Scientist: What surface of the target does this antibody cover?

Colleague: A mostly helical patch on a putative pterin-4-alpha-carbinolamine dehydratase from the Terrabacteria group. It mixes charged, polar and hydrophobic side chains and extends to the C-terminus.

Scientist: The target sequence is: MAELLNDEEISDALTKLPTWQREGDSITRTAELASFGQAMEAVNRVAELAESVNHHPDIDIRWRNVTFRLSTHSAGGLTAKDVSLAEQIDETIDNL

The starting antibody Fv is: VH: EVTLKESGPALVKPTQTLTLTCTFSGFSLSTSSFGGGWIRQPPGKALEWLANISRKDKKEYNPSLKNRLTISKDTSKNQVVLTMTNMDPVDTATYYCAREIHLGFDVWGQGTMVTVSS VL: DIQMTQSPSSLSASVGDRVTITCLASEDAYLNLAWYQQKPGKAPKLLIYAADKLESGVPSRFSGSGSGTDYTLTISSLQPEDFATYYCQQSRVSLSTFGGGTKVEIK

Predicted structure:
Amino acid sequence: MAELLNDEEISDALTKLPTWQREGDSITRTAELASFGQAMEAVNRVAELAESVNHHPDIDIRWRNVTFRLSTHSAGGLTAKDVSLAEQIDETIDNL
Amino acid sequence: EVTLKESGPALVKPTQTLTLTCTFSGFSLSTSSFGGGWIRQPPGKALEWLANISRKDKKEYNPSLKNRLTISKDTSKNQVVLTMTNMDPVDTATYYCAREIHLGFDVWGQGTMVTVSS
Amino acid sequence: DIQMTQSPSSLSASVGDRVTITCLASEDAYLNLAWYQQKPGKAPKLLIYAADKLESGVPSRFSGSGSGTDYTLTISSLQPEDFATYYCQQSRVSLSTFGGGTKVEIK
Repeated sequence: MAELLNDEEISDALTKLPTWQREGDSITRTAELASFGQAMEAVNRVAELAESVNHHPDIDIRWRNVTFRLSTHSAGGLTAKDVSLAEQIDETIDNL
Repeated sequence: EVTLKESGPALVKPTQTLTLTCTFSGFSLSTSSFGGGWIRQPPGKALEWLANISRKDKKEYNPSLKNRLTISKDTSKNQVVLTMTNMDPVDTATYYCAREIHLGFDVWGQGTMVTVSS
Repeated sequence: DIQMTQSPSSLSASVGDRVTITCLASEDAYLNLAWYQQKPGKAPKLLIYAADKLESGVPSRFSGSGSGTDYTLTISSLQPEDFATYYCQQSRVSLSTFGGGTKVEIK
């Protein structure tokens, strides 16, 4: 179902996602929140979003720094689901 | 139950400024995450998105109307306000406010008809 | 900003028919696509979000599909209450554009 994005498509998508960077077959964003409490709120809100669209990031929490990593493991790379969820994570963080 | 209600004038003269207010009930603008937006629909025509405002006051406008639109919110009154300048008869439409959640507008007001004529 | 071309603009169908409505985006919408139903004199009602996710309370005969620039709403077995106008909406990077609408009439 989900089609892999080629390198040009990924590059184009990332021009509209300046807070994200490509790492091989994934994209990542690290967000520094104001406190550990706010970091946990961000994680919980992103969890609700991920459940609603049935697509989930890897999440690494280091105090008030949260790293989100997106990839479509079943496709072996990046798909439109990753780009869409990255945009939604940005909106979620912006609305904390 | 969350409900939204639009209020404002039913009749506006050309060149005047339209101010519309959306009042939220059953939901607090100050304590919850949401996107508030405005959409209009001329009689017999398609929906046209106008503007959005986020919890943290991030504002987005329809690029073709950006110089005429201002969106704001008053959390103490649980309201979102749209201002549209230099009204013209082509702006005659039903104006809706709506709540955006999960990549869609999930709750809509009933709409308010605004007629622009001399 | 992304232009949306919705087709057909109107159609007539019988109860029980399978109805398909399409939206073409001028550039990749990355699944940021919603579908709405609007009955005369009423506000639109959300049916589908994120291209293929059914909104709570919406009958399972409605489904969304597609990716990239091409998206489709399907009504698997048209019912009398489905007589309405349908709109798609893309909302990539928080800018929103609606399609022109498809009026579904019962023969």

Numbering runs sequentially along each chain, without a standard antibody scheme. What kind of evidence do we have?

Colleague: Every structure and every shift in binding is computed, not measured.

Scientist: Then take heavy-chain arginine 55 to asparagine, in CDR-H2.

Colleague: The arginine lies against target Asn95 and Leu96, hydrogen-bonding to Asn95 through its backbone, though close to the similarly charged Arg45. The design ranks worse than the start. No reliable pose emerges to show why.

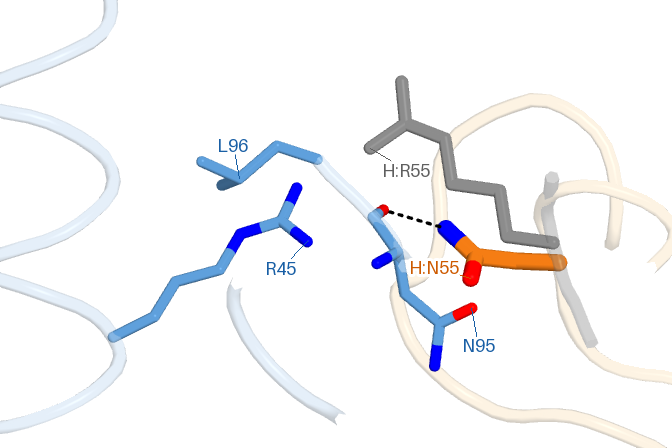
Heavy-chain arginine 55 to asparagine near target Arg45, Asn95 and Leu96, with the old side chain gray, the new one orange and target residues blue. Dashes in these pictures mark polar contacts in a single prediction; only those that persist from model to model count as bonds in the text.

Scientist: What about light-chain asparagine 32 to leucine together with light-chain tyrosine 49 to serine?

Colleague: The CDR-L1 asparagine hydrogen-bonds to target Ser84 and Glu87, and the framework tyrosine to the backbone of target Ser52. This pair ranks worse than the start. Its pose is uncertain; losing those bonds may matter, but neither replacement can be singled out.

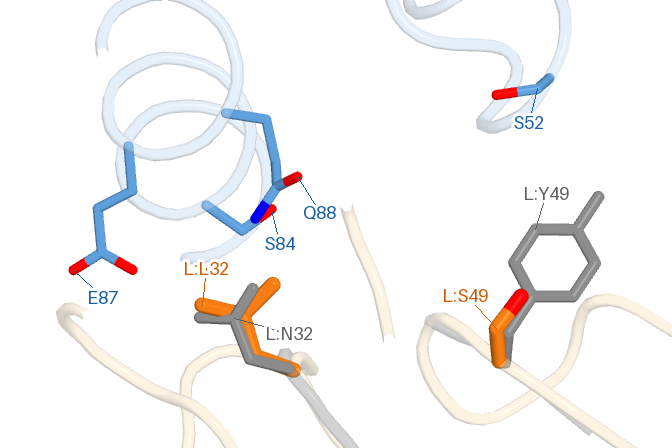
Light-chain asparagine 32 to leucine and tyrosine 49 to serine, with target Ser52, Ser84, Glu87 and Gln88.

Scientist: And heavy-chain arginine 55 to glutamine?

Colleague: Replacing that same arginine beside target Asn95 and Leu96 ranks worse, so the start stands. There is no dependable pose, but both amides suggest that arginine's reach outweighs any repulsion from target Arg45.

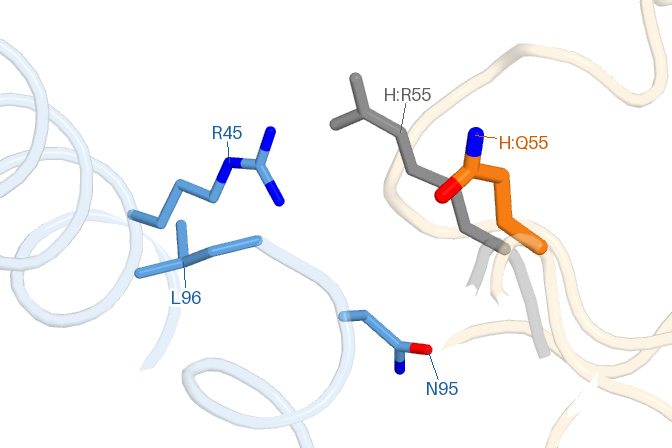
Heavy-chain arginine 55 to glutamine, with target Arg45, Asn95 and Leu96.

Scientist: How about heavy-chain glutamate 100 to arginine plus leucine 103 to phenylalanine, both in CDR-H3?

Colleague: The glutamate faces another acid, target Glu91, while the leucine rests on target Gln88. This ranks far better and becomes the best design so far. Heavy-chain Arg100 forms a salt bridge with Glu91, and Phe103 spans target Leu49, Val53 and Gln88. Heavy-chain His102 also gains a hydrogen bond to Gln88. Charge pairing and broader packing could both contribute.

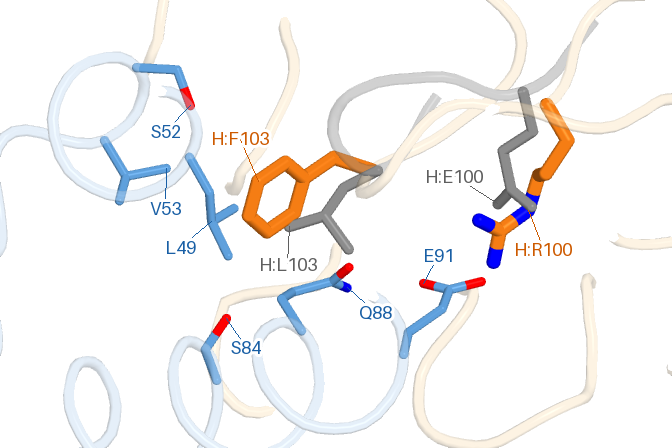
Heavy-chain glutamate 100 to arginine and leucine 103 to phenylalanine, with target Leu49, Val53, Gln88 and Glu91.

Scientist: Carrying both forward, what does light-chain leucine 31 to glutamine do?

Colleague: This CDR-L1 leucine covers target Ala80 and Lys81. Against the best design so far, glutamine ranks far worse. Its placement is unresolved, but a polar amide may poorly match alanine's methyl group and lysine's hydrocarbon stem.

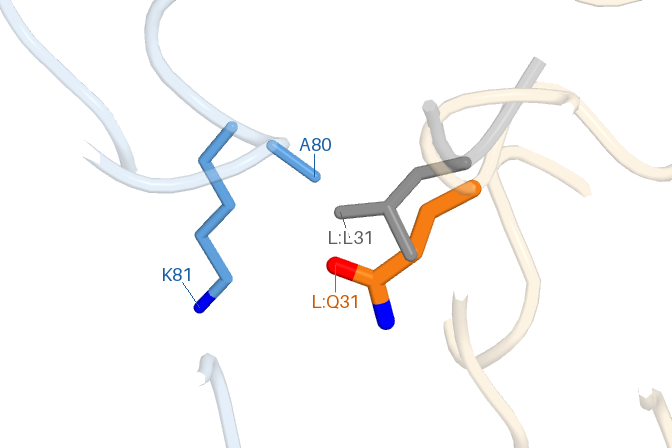
Light-chain leucine 31 to glutamine, with target Ala80 and Lys81.

Scientist: And light-chain leucine 31 to valine, at the same two contacts?

Colleague: It ranks worse. Valine still touches target Ala80 but misses Lys81, suggesting that length matters as well as hydrophobicity. Leucine stays.

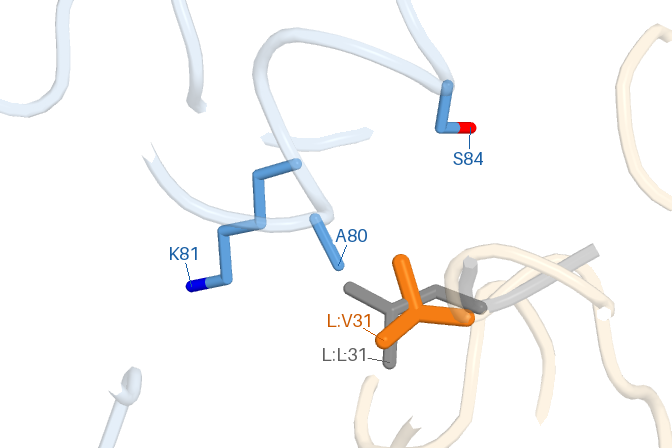
Light-chain leucine 31 to valine, with target Ala80, Lys81 and Ser84.

Scientist: Next door, what about light-chain tyrosine 30 to methionine?

Colleague: The tyrosine nestles among target Leu5, Ala13, Ala80 and Val83. The design ranks about the same, and tyrosine is kept. Methionine retains all those contacts except Ala13, and its backbone hydrogen-bonds to target Ser84. A flexible hydrophobic chain apparently does much of the ring's job.

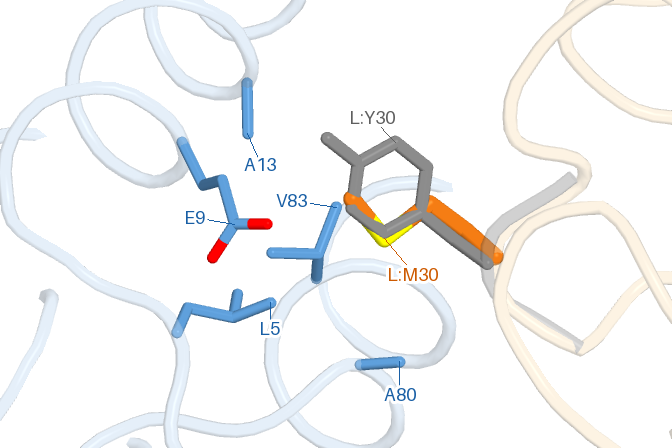
Light-chain tyrosine 30 to methionine, with target Leu5, Ala13, Ala80 and Val83.

Scientist: What happens with heavy-chain lysine 56 to leucine?

Colleague: This CDR-H2 lysine touches target Asn95 and Leu96 and hydrogen-bonds to the Leu96 backbone. With leucine, the design ranks worse. It contacts target Asp94, Asn95 and Leu96 but cannot donate that bond, which is the likely cost.

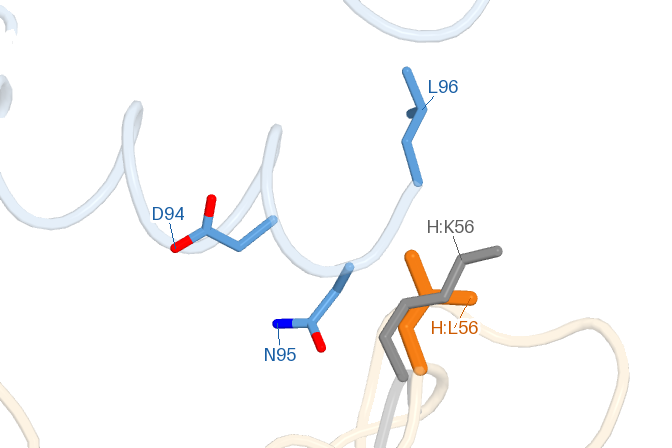
Heavy-chain lysine 56 to leucine, with target Asp94, Asn95 and Leu96.

Scientist: And heavy-chain lysine 56 to phenylalanine, at that same contact with the target's tail?

Colleague: That ranks far worse. The ring meets target Arg45 and Asn95, leaving Leu96. Hydrogen bonds from heavy-chain Arg55 to the target Asn95 backbone and from heavy-chain His102 to target Gln88 also disappear, so the bulk may shift the wider interface.

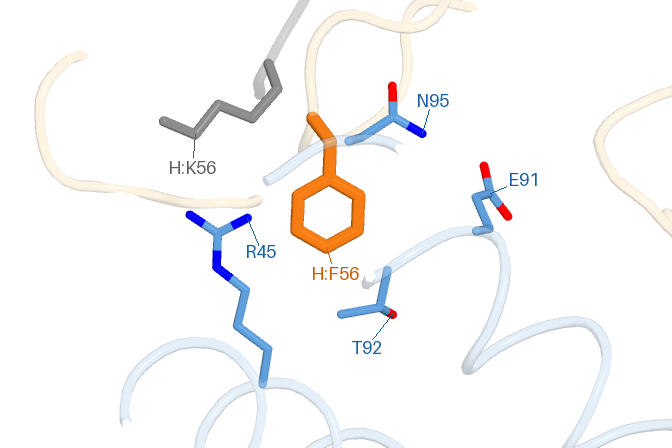
Heavy-chain lysine 56 to phenylalanine, with the old binder overlaid on the new pose beside target Arg45, Glu91, Thr92 and Asn95.

Scientist: How does light-chain valine 93 to phenylalanine fare, in CDR-L3?

Colleague: The valine touches only target Lys16. The replacement ranks far better and joins the best design so far. Phenylalanine reaches target Lys16, Leu17 and Glu87, with its backbone hydrogen-bonded to Glu87. Light-chain Asn32 and Ser94 gain hydrogen bonds to target Gln88 and Glu91, respectively. The ring probably fills space that valine leaves empty.

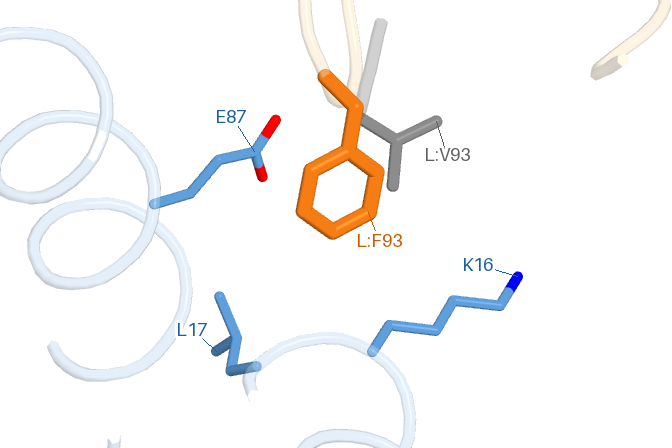
Light-chain valine 93 to phenylalanine, with target Lys16, Leu17 and Glu87.

Scientist: What about heavy-chain serine 33 to glutamate, in CDR-H1?

Colleague: The serine now rests against target Arg45. Glutamate ranks better and is carried forward. It also lies against Arg45, where opposite charges may help, although no salt bridge is modelled. Elsewhere, heavy-chain His102 gains a hydrogen bond to target Thr92, while heavy-chain Lys58 loses its salt bridge to target Asp94 and two light-chain hydrogen bonds go. The contacts give no clear explanation.

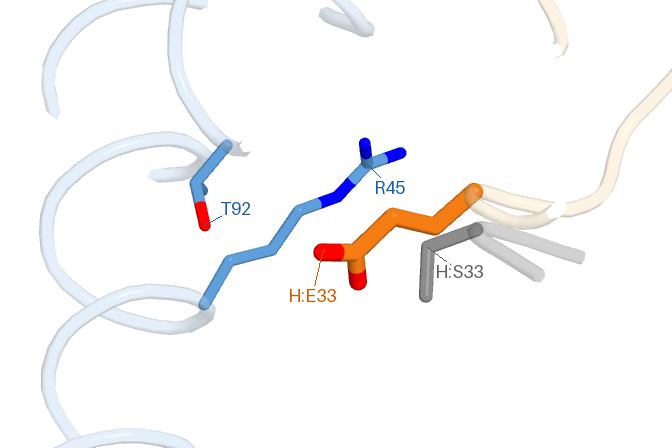
Heavy-chain serine 33 to glutamate, with target Arg45 and Thr92.

Scientist: And light-chain tyrosine 30 to tryptophan?

Colleague: In the best design so far, tyrosine contacts target Leu5, Ala80 and Val83. Tryptophan ranks worse. It keeps Val83 but trades the others for target Ala13, Lys16 and Leu17. Salt bridges from light-chain Glu27 to target Lys16 and light-chain Arg92 to target Glu87 break, perhaps because the larger ring crowds them.

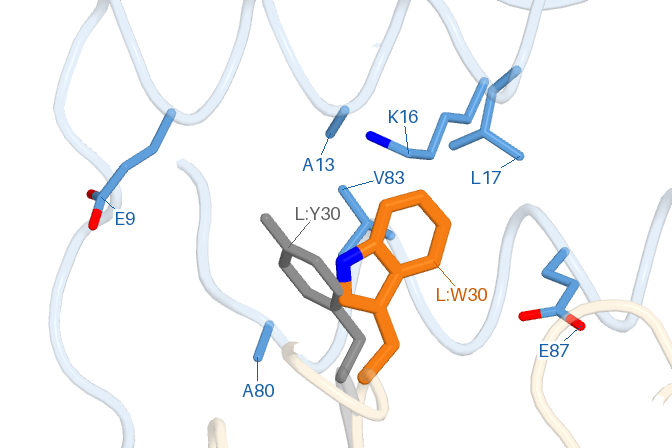
Light-chain tyrosine 30 to tryptophan, with target Ala13, Lys16, Leu17, Val83 and Glu87.

Scientist: Suppose heavy-chain arginine 100 to leucine comes with light-chain phenylalanine 93 to arginine?

Colleague: The existing arginine pairs with target Glu91, and the ring covers target Lys16, Leu17 and Glu87. Together the replacements rank far worse. Heavy-chain Leu100 finds no stable partner, and light-chain Arg93 engages only Lys16, including a hydrogen bond to its backbone. The lost salt bridge and reduced packing may both count.

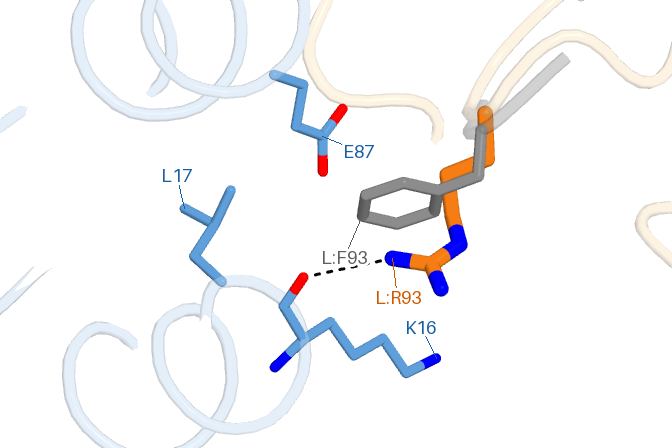
Light-chain phenylalanine 93 to arginine, with target Lys16, Leu17 and Glu87.

Scientist: What does light-chain lysine 53 to asparagine do?

Colleague: This CDR-L2 lysine leans on target Val53. The ranking is essentially unchanged, so lysine remains. Asparagine only grazes target Ser52 and Val53, suggesting that this contact contributes little.

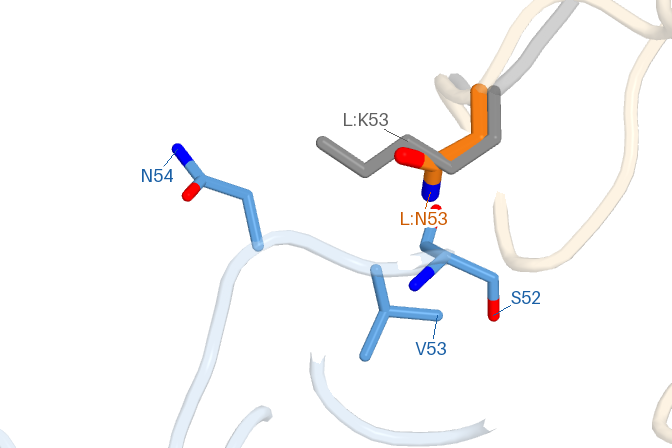
Light-chain lysine 53 to asparagine, with target Ser52, Val53 and Asn54.

Scientist: How about light-chain asparagine 32 to lysine?

Colleague: The asparagine now hydrogen-bonds to target Gln88. With lysine, the design ranks far worse. No trustworthy pose shows the cause, though a long, charged chain may not fit where a compact amide does.

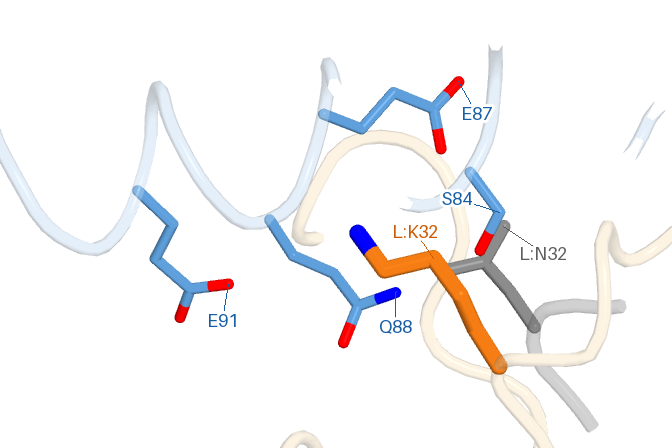
Light-chain asparagine 32 to lysine, with target Ser84, Glu87, Gln88 and Glu91.

Scientist: And heavy-chain phenylalanine 103 to serine?

Colleague: The ring sits on target Val53 and Gln88. Serine ranks far worse. It makes no lasting target contact, and heavy-chain His102 and light-chain Asn32 both lose hydrogen bonds to Gln88. The ring probably supports that network as well as supplying its own packing.

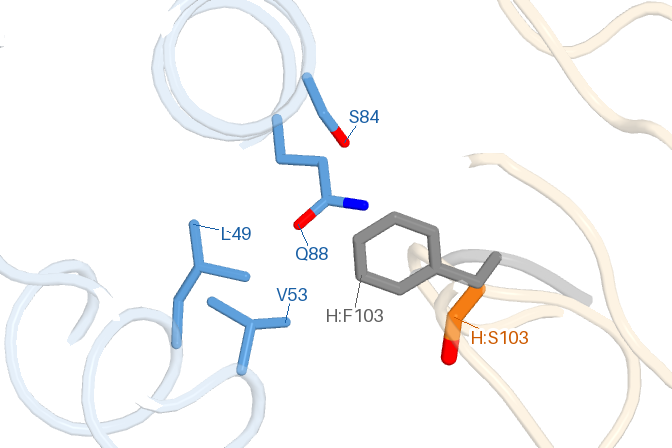
Heavy-chain phenylalanine 103 to serine, with target Leu49, Val53, Ser84 and Gln88.

Scientist: Which design ranks best overall?

Colleague: The one combining heavy-chain Glu33, Arg100 and Phe103 with light-chain Phe93. It ranks far better than the start, and its interface is predicted with confidence.

Its sequence is: VH: EVTLKESGPALVKPTQTLTLTCTFSGFSLSTSEFGGGWIRQPPGKALEWLANISRKDKKEYNPSLKNRLTISKDTSKNQVVLTMTNMDPVDTATYYCARRIHFGFDVWGQGTMVTVSS VL: DIQMTQSPSSLSASVGDRVTITCLASEDAYLNLAWYQQKPGKAPKLLIYAADKLESGVPSRFSGSGSGTDYTLTISSLQPEDFATYYCQQSRFSLSTFGGGTKVEIK

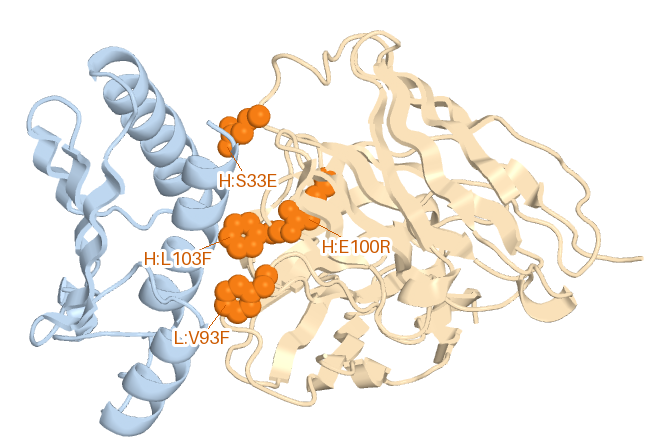
The whole final complex, with the target pale blue, the binder pale orange and side chains that differ from the start as orange spheres.

Scientist: So what does this target want from a binder?

Colleague: The predictions favor aromatic rings at heavy-chain 103, over target Val53 and Gln88, and light-chain 93, over target Lys16, Leu17 and Glu87. They also favor complementary charges: heavy-chain Glu33 by target Arg45, and heavy-chain Arg100 by target Glu91, though position 100 never changes alone.

Around target Ala80, they prefer leucine at light-chain 31 and tyrosine or methionine at 30. Polar contacts are best served by light-chain Asn32 at target Gln88, and by heavy-chain Arg55 and Lys56 at the target's tail. Light-chain 53 accepts lysine or asparagine.

On the heavy chain, they argue against amides at 55, hydrophobic replacements at 56 and serine at 103. On the light chain, they disfavor tryptophan at 30, a shorter or polar side chain at 31, and lysine at 32, despite the target's nearby acids.